# Fitting a nanobody to a surface of rings and charges

Greasy side chains favor being buried, while charged ones need water or an oppositely charged partner. A site that mixes the two asks a binder to cover one kind without stranding the other. That was the problem posed by this target, a peptidase S24/S26A/S26B/S26C domain-containing protein from Burkholderiaceae.

Target sequence: MDEFVYVPRYDLQETATGLWPDDEKAKFTMAFRRYWVENYLHARPEDLSVLRVHGDSMYPVLHDGDNILINHAFTSPQDGIYVIRVDGQVLVKRLQRLHGPFLRVISANPDYPPYEVPIEDANDQRGFAVIGRVV

Starting nanobody: QVKLQQSGGGLVQPGGSLRLSCAASESISTFFLLGWYRQAPGNQRELVATINRGGRTSYADSVKGRFTISRDNAKNTVYLQMNNLEPGDTAVYYCNLLRLGEDPEMGVYWGQGTQVTVSS

Structure prediction before any mutation:
Amino acid sequence: MDEFVYVPRYDLQETATGLWPDDEKAKFTMAFRRYWVENYLHARPEDLSVLRVHGDSMYPVLHDGDNILINHAFTSPQDGIYVIRVDGQVLVKRLQRLHGPFLRVISANPDYPPYEVPIEDANDQRGFAVIGRVV
Amino acid sequence: QVKLQQSGGGLVQPGGSLRLSCAASESISTFFLLGWYRQAPGNQRELVATINRGGRTSYADSVKGRFTISRDNAKNTVYLQMNNLEPGDTAVYYCNLLRLGEDPEMGVYWGQGTQVTVSS
């Protein structure tokens, strides 16, 4: 059993299809100890990606250029910070479940107003999709 | 800057109908999501109905089957048809348009609000 697992690292701002990670080019990989991934994160290495944060919409929680670890096994929208696809764009946002079929999309930076979207099926390339949870 | 002008609304008896309109100063065909919110006194603003670019609609449970959101791209207008109105529908109604692009967080637009009052 290898001591390290290698997680692909992406530098994305948009995708036309929204199929990730299957339709993307990783910039490089980042090494994590297998024990930590499996025993502390309780994650499968194949479900993980690292994404470079672009922009300041999650400032001060996340900064431009930060690397974040994403678990693609968590695509059912719950409260937390997620990577989402909105109209072909890859964004990092806090999601909050509302009553009914709606989610609130929240930026940590107050200069970016929140908005609400309906929960939609995955693979709607022009719609809203949850890609994974930030861990 | 997109400007939204709302019209319709007013006073109606229970069981009655109203149609709200929201006219945009630019084409609505480019917006990711068009929606209607409402806010009753003492309550938080709640999302009532949405229609996306492809025409898919979503409704809050409290209005499903009674309200219908629609749009007319030629008139740059989104509508909310409200049927079988109840006193609990009394609120200020706001249209909301989301345009996502190079700066999607800055593309949230609101109308000025329209009062709807349902009373006998």

All structures and outcomes here came from computation, not experiment. Numbering runs sequentially along each chain, without an antibody scheme.

In the starting model, the binder's CDR1 loop set Phe32 against the target's Val86, Asp87 and Gly127, and Leu33 against Val117 and Pro118. From CDR2, Arg53 formed a salt bridge with target Asp87, while CDR3 covered target Val86 and Tyr115. In each round, a script mutated the baseline, meaning the best binder so far.

## The loops facing Val86, Phe102 and Tyr115

In round 1, the binder carrying F32R, G54R and L100Y was predicted to bind far worse than the baseline. Phe32 and Leu100 had both covered target Val86, while Gly54 had no steady partner. More polar replacements may have disturbed that greasy contact, but no reliable arrangement emerged to show it.

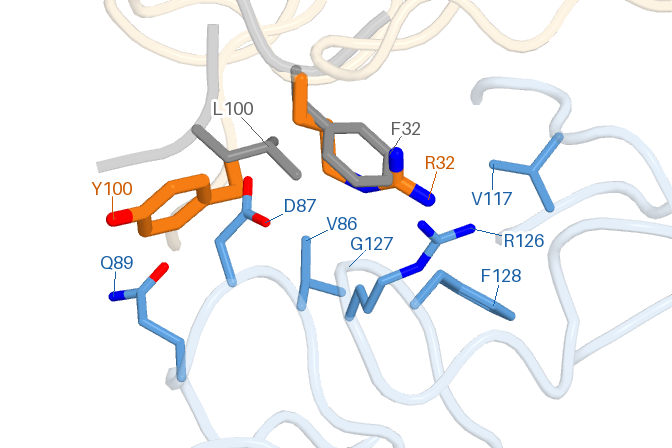
F32R and L100Y near target Val86 and Asp87, with old side chains gray, new ones orange and target residues blue. Here and below, any dashes link polar atoms that lie close in one sampled model; the description keeps to bonds found in a majority of the models.

With S58W, E105T and M106Y in round 2, the complex was expected to be much less stable. Ser58 had rested against target Phe102, and the two CDR3 residues had only grazed the target. Tryptophan may have been too bulky, though the model could not place this binder with confidence.

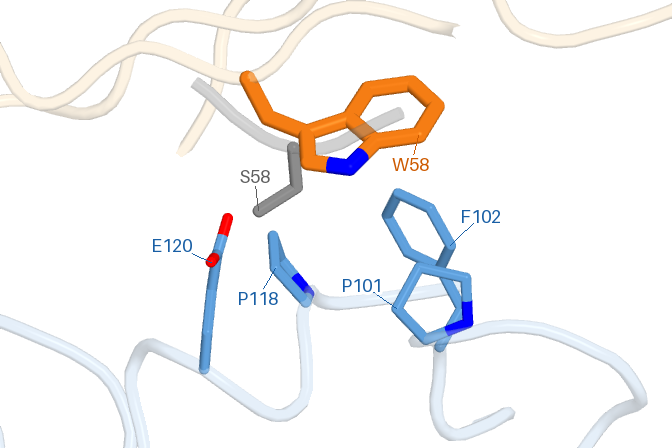
S58W beside target Pro101, Phe102, Pro118 and Glu120.

Round 3's G54R, M106P and G107Q yielded a binder predicted to grip more firmly, and it became the baseline. Arg54 formed a salt bridge with target Asp124, where glycine had offered nothing. Methionine 106 had merely brushed target Asp111, whereas Pro106 lay against Tyr115, a favorable pairing of rings. Gln107 found no lasting partner. Either new contact could have helped.

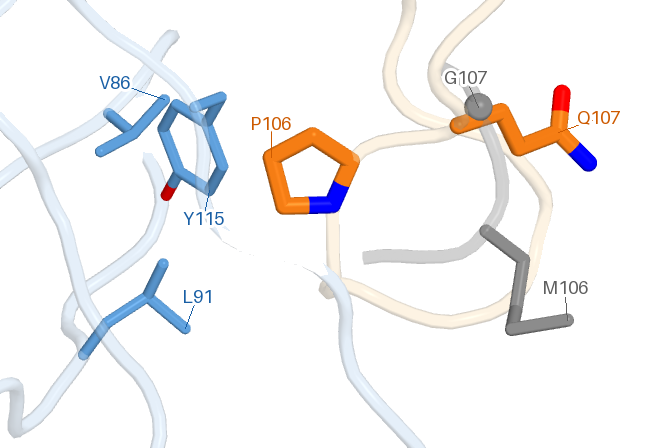
M106P and G107Q near target Val86, Leu91 and Tyr115, with the old binder laid onto the new pose.

## The strand from Tyr115 to Pro118 and its flanks

According to the prediction, round 4's L33F, S58R and L98M made the binder far worse at holding the target. Leu33 had covered target Val117 and Pro118, Ser58 had met Phe102, and Leu98 had met Tyr115. Reshaping these contacts together left no dependable pose and no identifiable culprit.

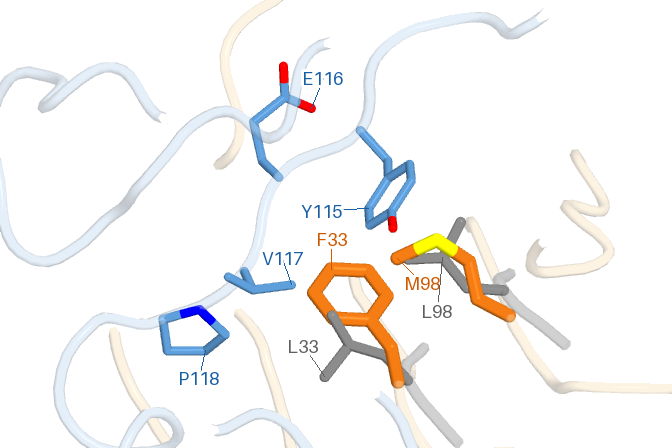
L33F and L98M along target Tyr115 to Pro118.

The binder with F32R, L33M and N52R, in round 5, fell far below the baseline in predicted binding. Both greasy CDR1 contacts changed at once, along with an asparagine that had skimmed target Asp124. Arginines could in principle pair with the nearby acids, but the docking was too uncertain to tell.

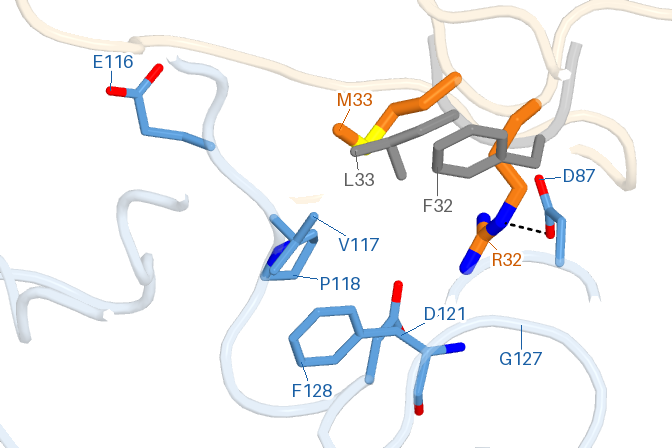
F32R and L33M near target Asp87, Val117 and Pro118.

When round 6 introduced F32K, L33M and P106Y, the modelled complex was much weaker. The mutations replaced side chains touching target Val86, Asp87, Val117, Pro118 and Tyr115. Flexible lysine and methionine, together with the loss of a rigid proline, may have loosened the fit; no clear pose resulted.

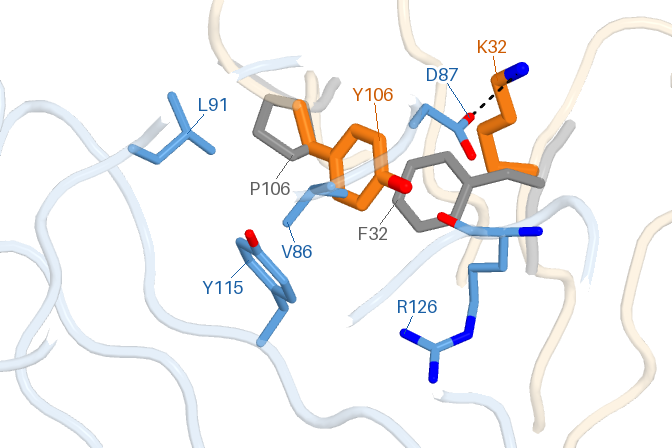
F32K and P106Y near target Val86, Asp87 and Tyr115.

## CDR2 and the acidic stretch from Glu120 to Asp124

Carrying N52W, S58E and Y59P, round 7's binder was severely impaired in predicted binding. Trp52 reached target Pro118, Gly127 and Phe128, well beyond asparagine's light touch, and Pro59 grazed the same residues as tyrosine had. Glu58 kept the contact with target Phe102 but sat close to Glu120, while binder Arg54 approached target Arg126. Repulsion between like charges plausibly outweighed the added packing.

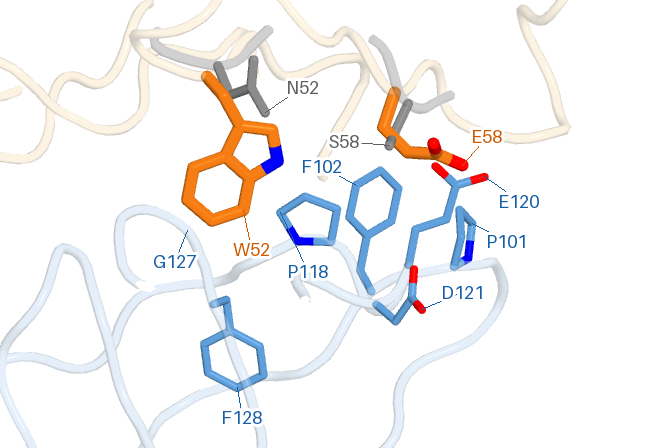
S58E and N52W near target Phe102, Pro118, Glu120 and Phe128.

With L33K, R54N and L98W in round 8, the computed complex was far less stable and had no settled geometry. Lysine brought charge to a position facing target Val117 and Pro118, asparagine could not keep the salt bridge to Asp124, and tryptophan added bulk beside Tyr115. Any of these could have hurt.

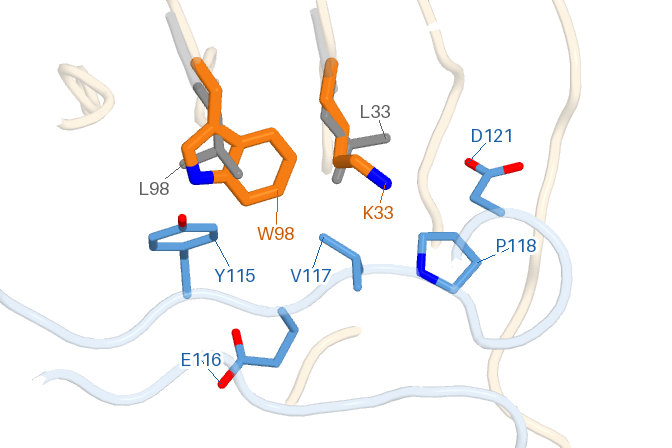
L33K and L98W near target Tyr115, Val117 and Pro118.

Round 9's F32Y, R54S and P106R gave a binder expected to grip about as firmly as the baseline, which was kept. The pose shifted, with Tyr32 meeting target Gly127 and Phe128 instead of Val86 and Asp87. Ser54 and Arg106 lost their predecessors' contacts, but binder Arg56 gained a salt bridge with target Asp121 and Ser58 reached Pro118, perhaps compensating.

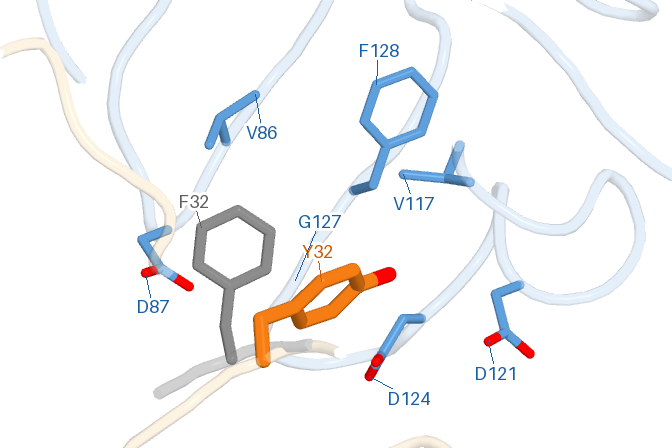
F32Y near target Val86, Asp87, Gly127 and Phe128.

In round 10, N52R, R53K and P106F made the binder much worse at holding the target, according to the prediction. Lysine kept the charge that had paired with target Asp87, but with fewer hydrogen-bonding options. Arg52 crowded another positive charge into CDR2, and Phe106 replaced the proline against target Tyr115. Without a trustworthy pose, the cause stayed open.

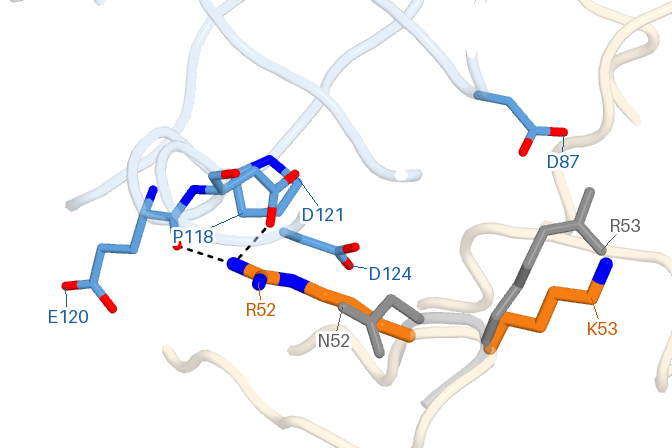
N52R and R53K near target Asp87, Asp121 and Asp124.

## Where the strands meet the charged rim

The binder with L33Y, L100Y and P104G, in round 11, was predicted to outbind the baseline and replaced it. Tyr33 kept leucine's contacts with target Val117 and Pro118 and added a hydrogen bond to Asp121. Leu100 had by then been lying against polar target Asp87 and Gln89; Tyr100 instead covered Val86 and Tyr115. Gly104, like the proline, made only glancing contact.

Tyrosine's ring and hydroxyl seem suited to such boundaries, though no mutation was tested alone. The gain came despite binder Arg53 losing its salt bridge to target Asp87 and Phe32 leaving Val86.

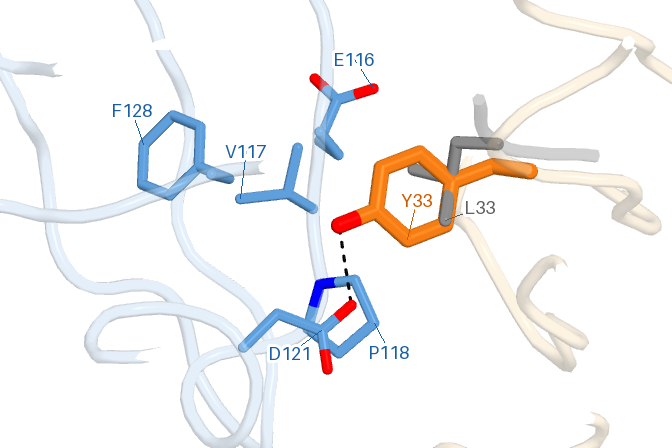
L33Y beside target Val117, Pro118 and Asp121.

When N52I, R54K and E105D were introduced in round 12, the predicted complex was far weaker and could not be positioned reliably. In the baseline, Asn52 hydrogen-bonded to target Asp121, Arg54 paired with Asp124, and Glu105 paired with Lys93 while resting on Tyr112. Isoleucine cannot make that hydrogen bond, and the two swaps that preserved charge shortened reach, which may have mattered.

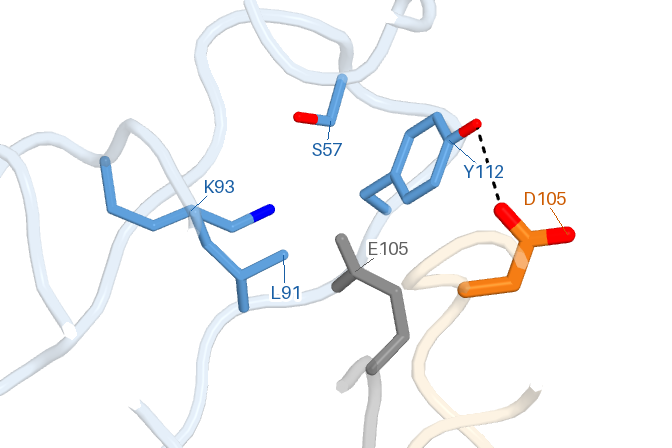
E105D near target Lys93 and Tyr112.

Carrying T30S, F32R and G101R, round 13's binder was improved in predicted binding and became the baseline. Phe32 had rested against target Asp87 and Gly127; Arg32 formed a salt bridge with Asp87. Positions 30 and 101 made no steady contact before or after. Binder Tyr100 gained a hydrogen bond to target Tyr115, while Asn52 and Arg56 each lost one.

F32R had also appeared in rounds 1 and 5, with different companions. It may have fitted here because Tyr100 now covered target Val86 and Arg53 had vacated Asp87.

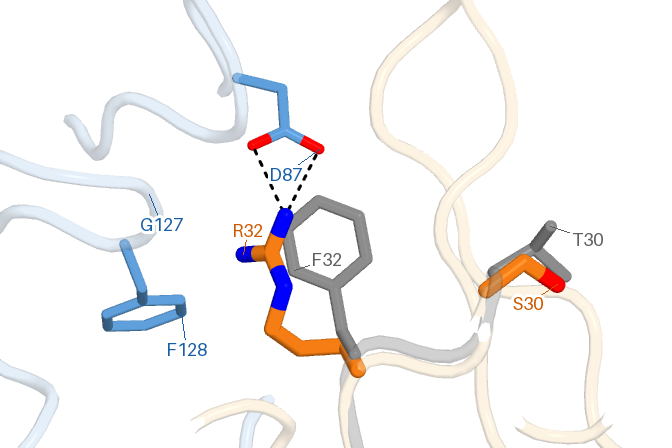
F32R and T30S near target Asp87, Gly127 and Phe128.

## The edges of the footprint

With L34P, R53D and E102S in round 14, the complex was expected to be about as stable as before, so the baseline stayed. Positions 34 and 53 had no steady target contact in either version, and Ser102 brushed target Gln89 as glutamate had. Binder Asn52 regained its hydrogen bond to target Asp121. Even reversing Arg53's charge was tolerated, presumably because it no longer had a partner.

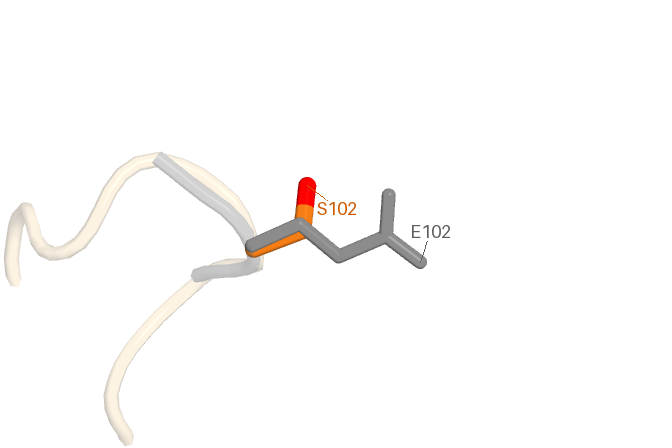
E102S, with no target residue close enough to be drawn.

Round 15's R56L, Y100R and G104Y yielded a binder predicted to grip far less firmly. Leucine could not maintain Arg56's salt bridges to target Glu120 and Asp121. Arginine replaced the ring covering target Val86 and Tyr115, and tyrosine added bulk near Leu91. These were plausible costs, but no credible pose confirmed them.

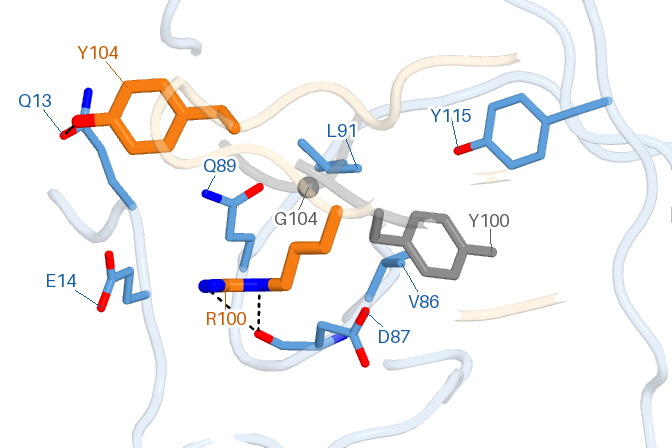
Y100R and G104Y near target Val86, Gln89, Leu91 and Tyr115.

According to the prediction, round 16's T57R, Y59L and G104M left the binder much worse at holding the target, with its placement unresolved. Thr57 had only skimmed target Glu120, Tyr59 had grazed Pro101 and Phe102, and Gly104 had brushed Val86, Gln89 and Leu91. Such light contacts do not explain the loss, although replacing glycine may have restricted the loop.

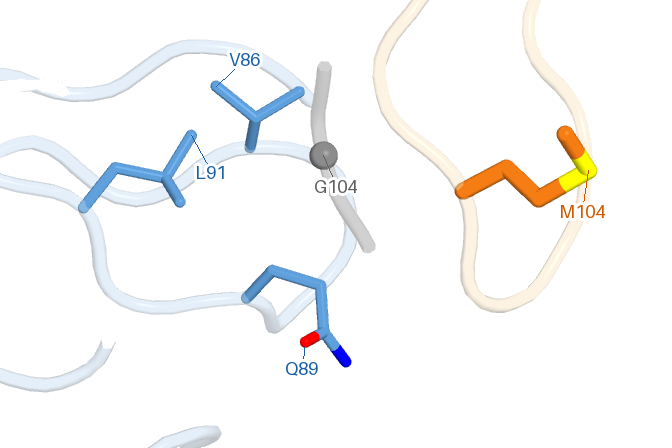
G104M near target Val86, Gln89 and Leu91, with the variant laid onto the earlier design's pose.

## What this target wants

The best design came from round 13 and combined T30S, F32R, L33Y, G54R, L100Y, G101R, P104G, M106P and G107Q. Its interface was confidently modelled, and its predicted binding was far better than the start's.

Final nanobody: QVKLQQSGGGLVQPGGSLRLSCAASESISSFRYLGWYRQAPGNQRELVATINRRGRTSYADSVKGRFTISRDNAKNTVYLQMNNLEPGDTAVYYCNLLRYREDGEPQVYWGQGTQVTVSS

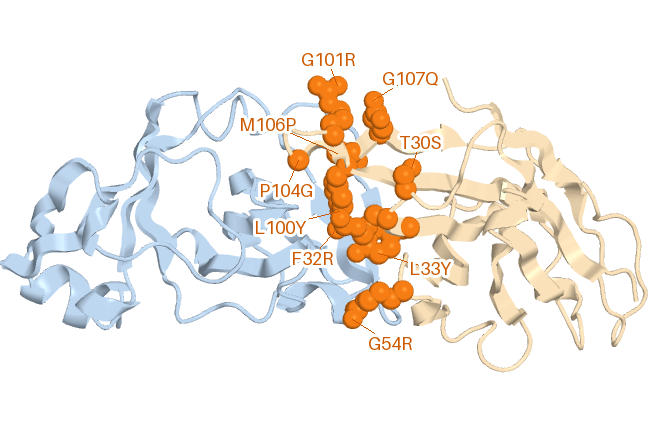
The whole final complex, with the target pale blue, the binder pale orange and side chains that differ from the start as orange spheres.

The predictions favored rings and greasy side chains over the target's strands. Binder Leu98, Tyr100 and Pro106 gathered around target Tyr115, Tyr33 covered Val117 and Pro118, and framework Leu47 met Phe102. Hydroxyls served at the margins: binder Tyr33, Tyr37, Ser58 and Tyr100 hydrogen-bonded to target Asp121, Glu116, Glu120 and Tyr115, respectively.

Around that core, the models favored long, complementary charges: binder Arg32 for target Asp87, Arg56 for Glu120 and Asp121, and Glu105 for Lys93. Arg54 was less clearly useful, ending without its salt bridge and, like Arg56, close to target Arg126.

Because mutations came in groups, the cautions are tentative. The predictions argued against acid or bulk at binder position 58, large replacements for Asn52 or Gly104, and trading the tyrosine over the target's greasy patch for a charge.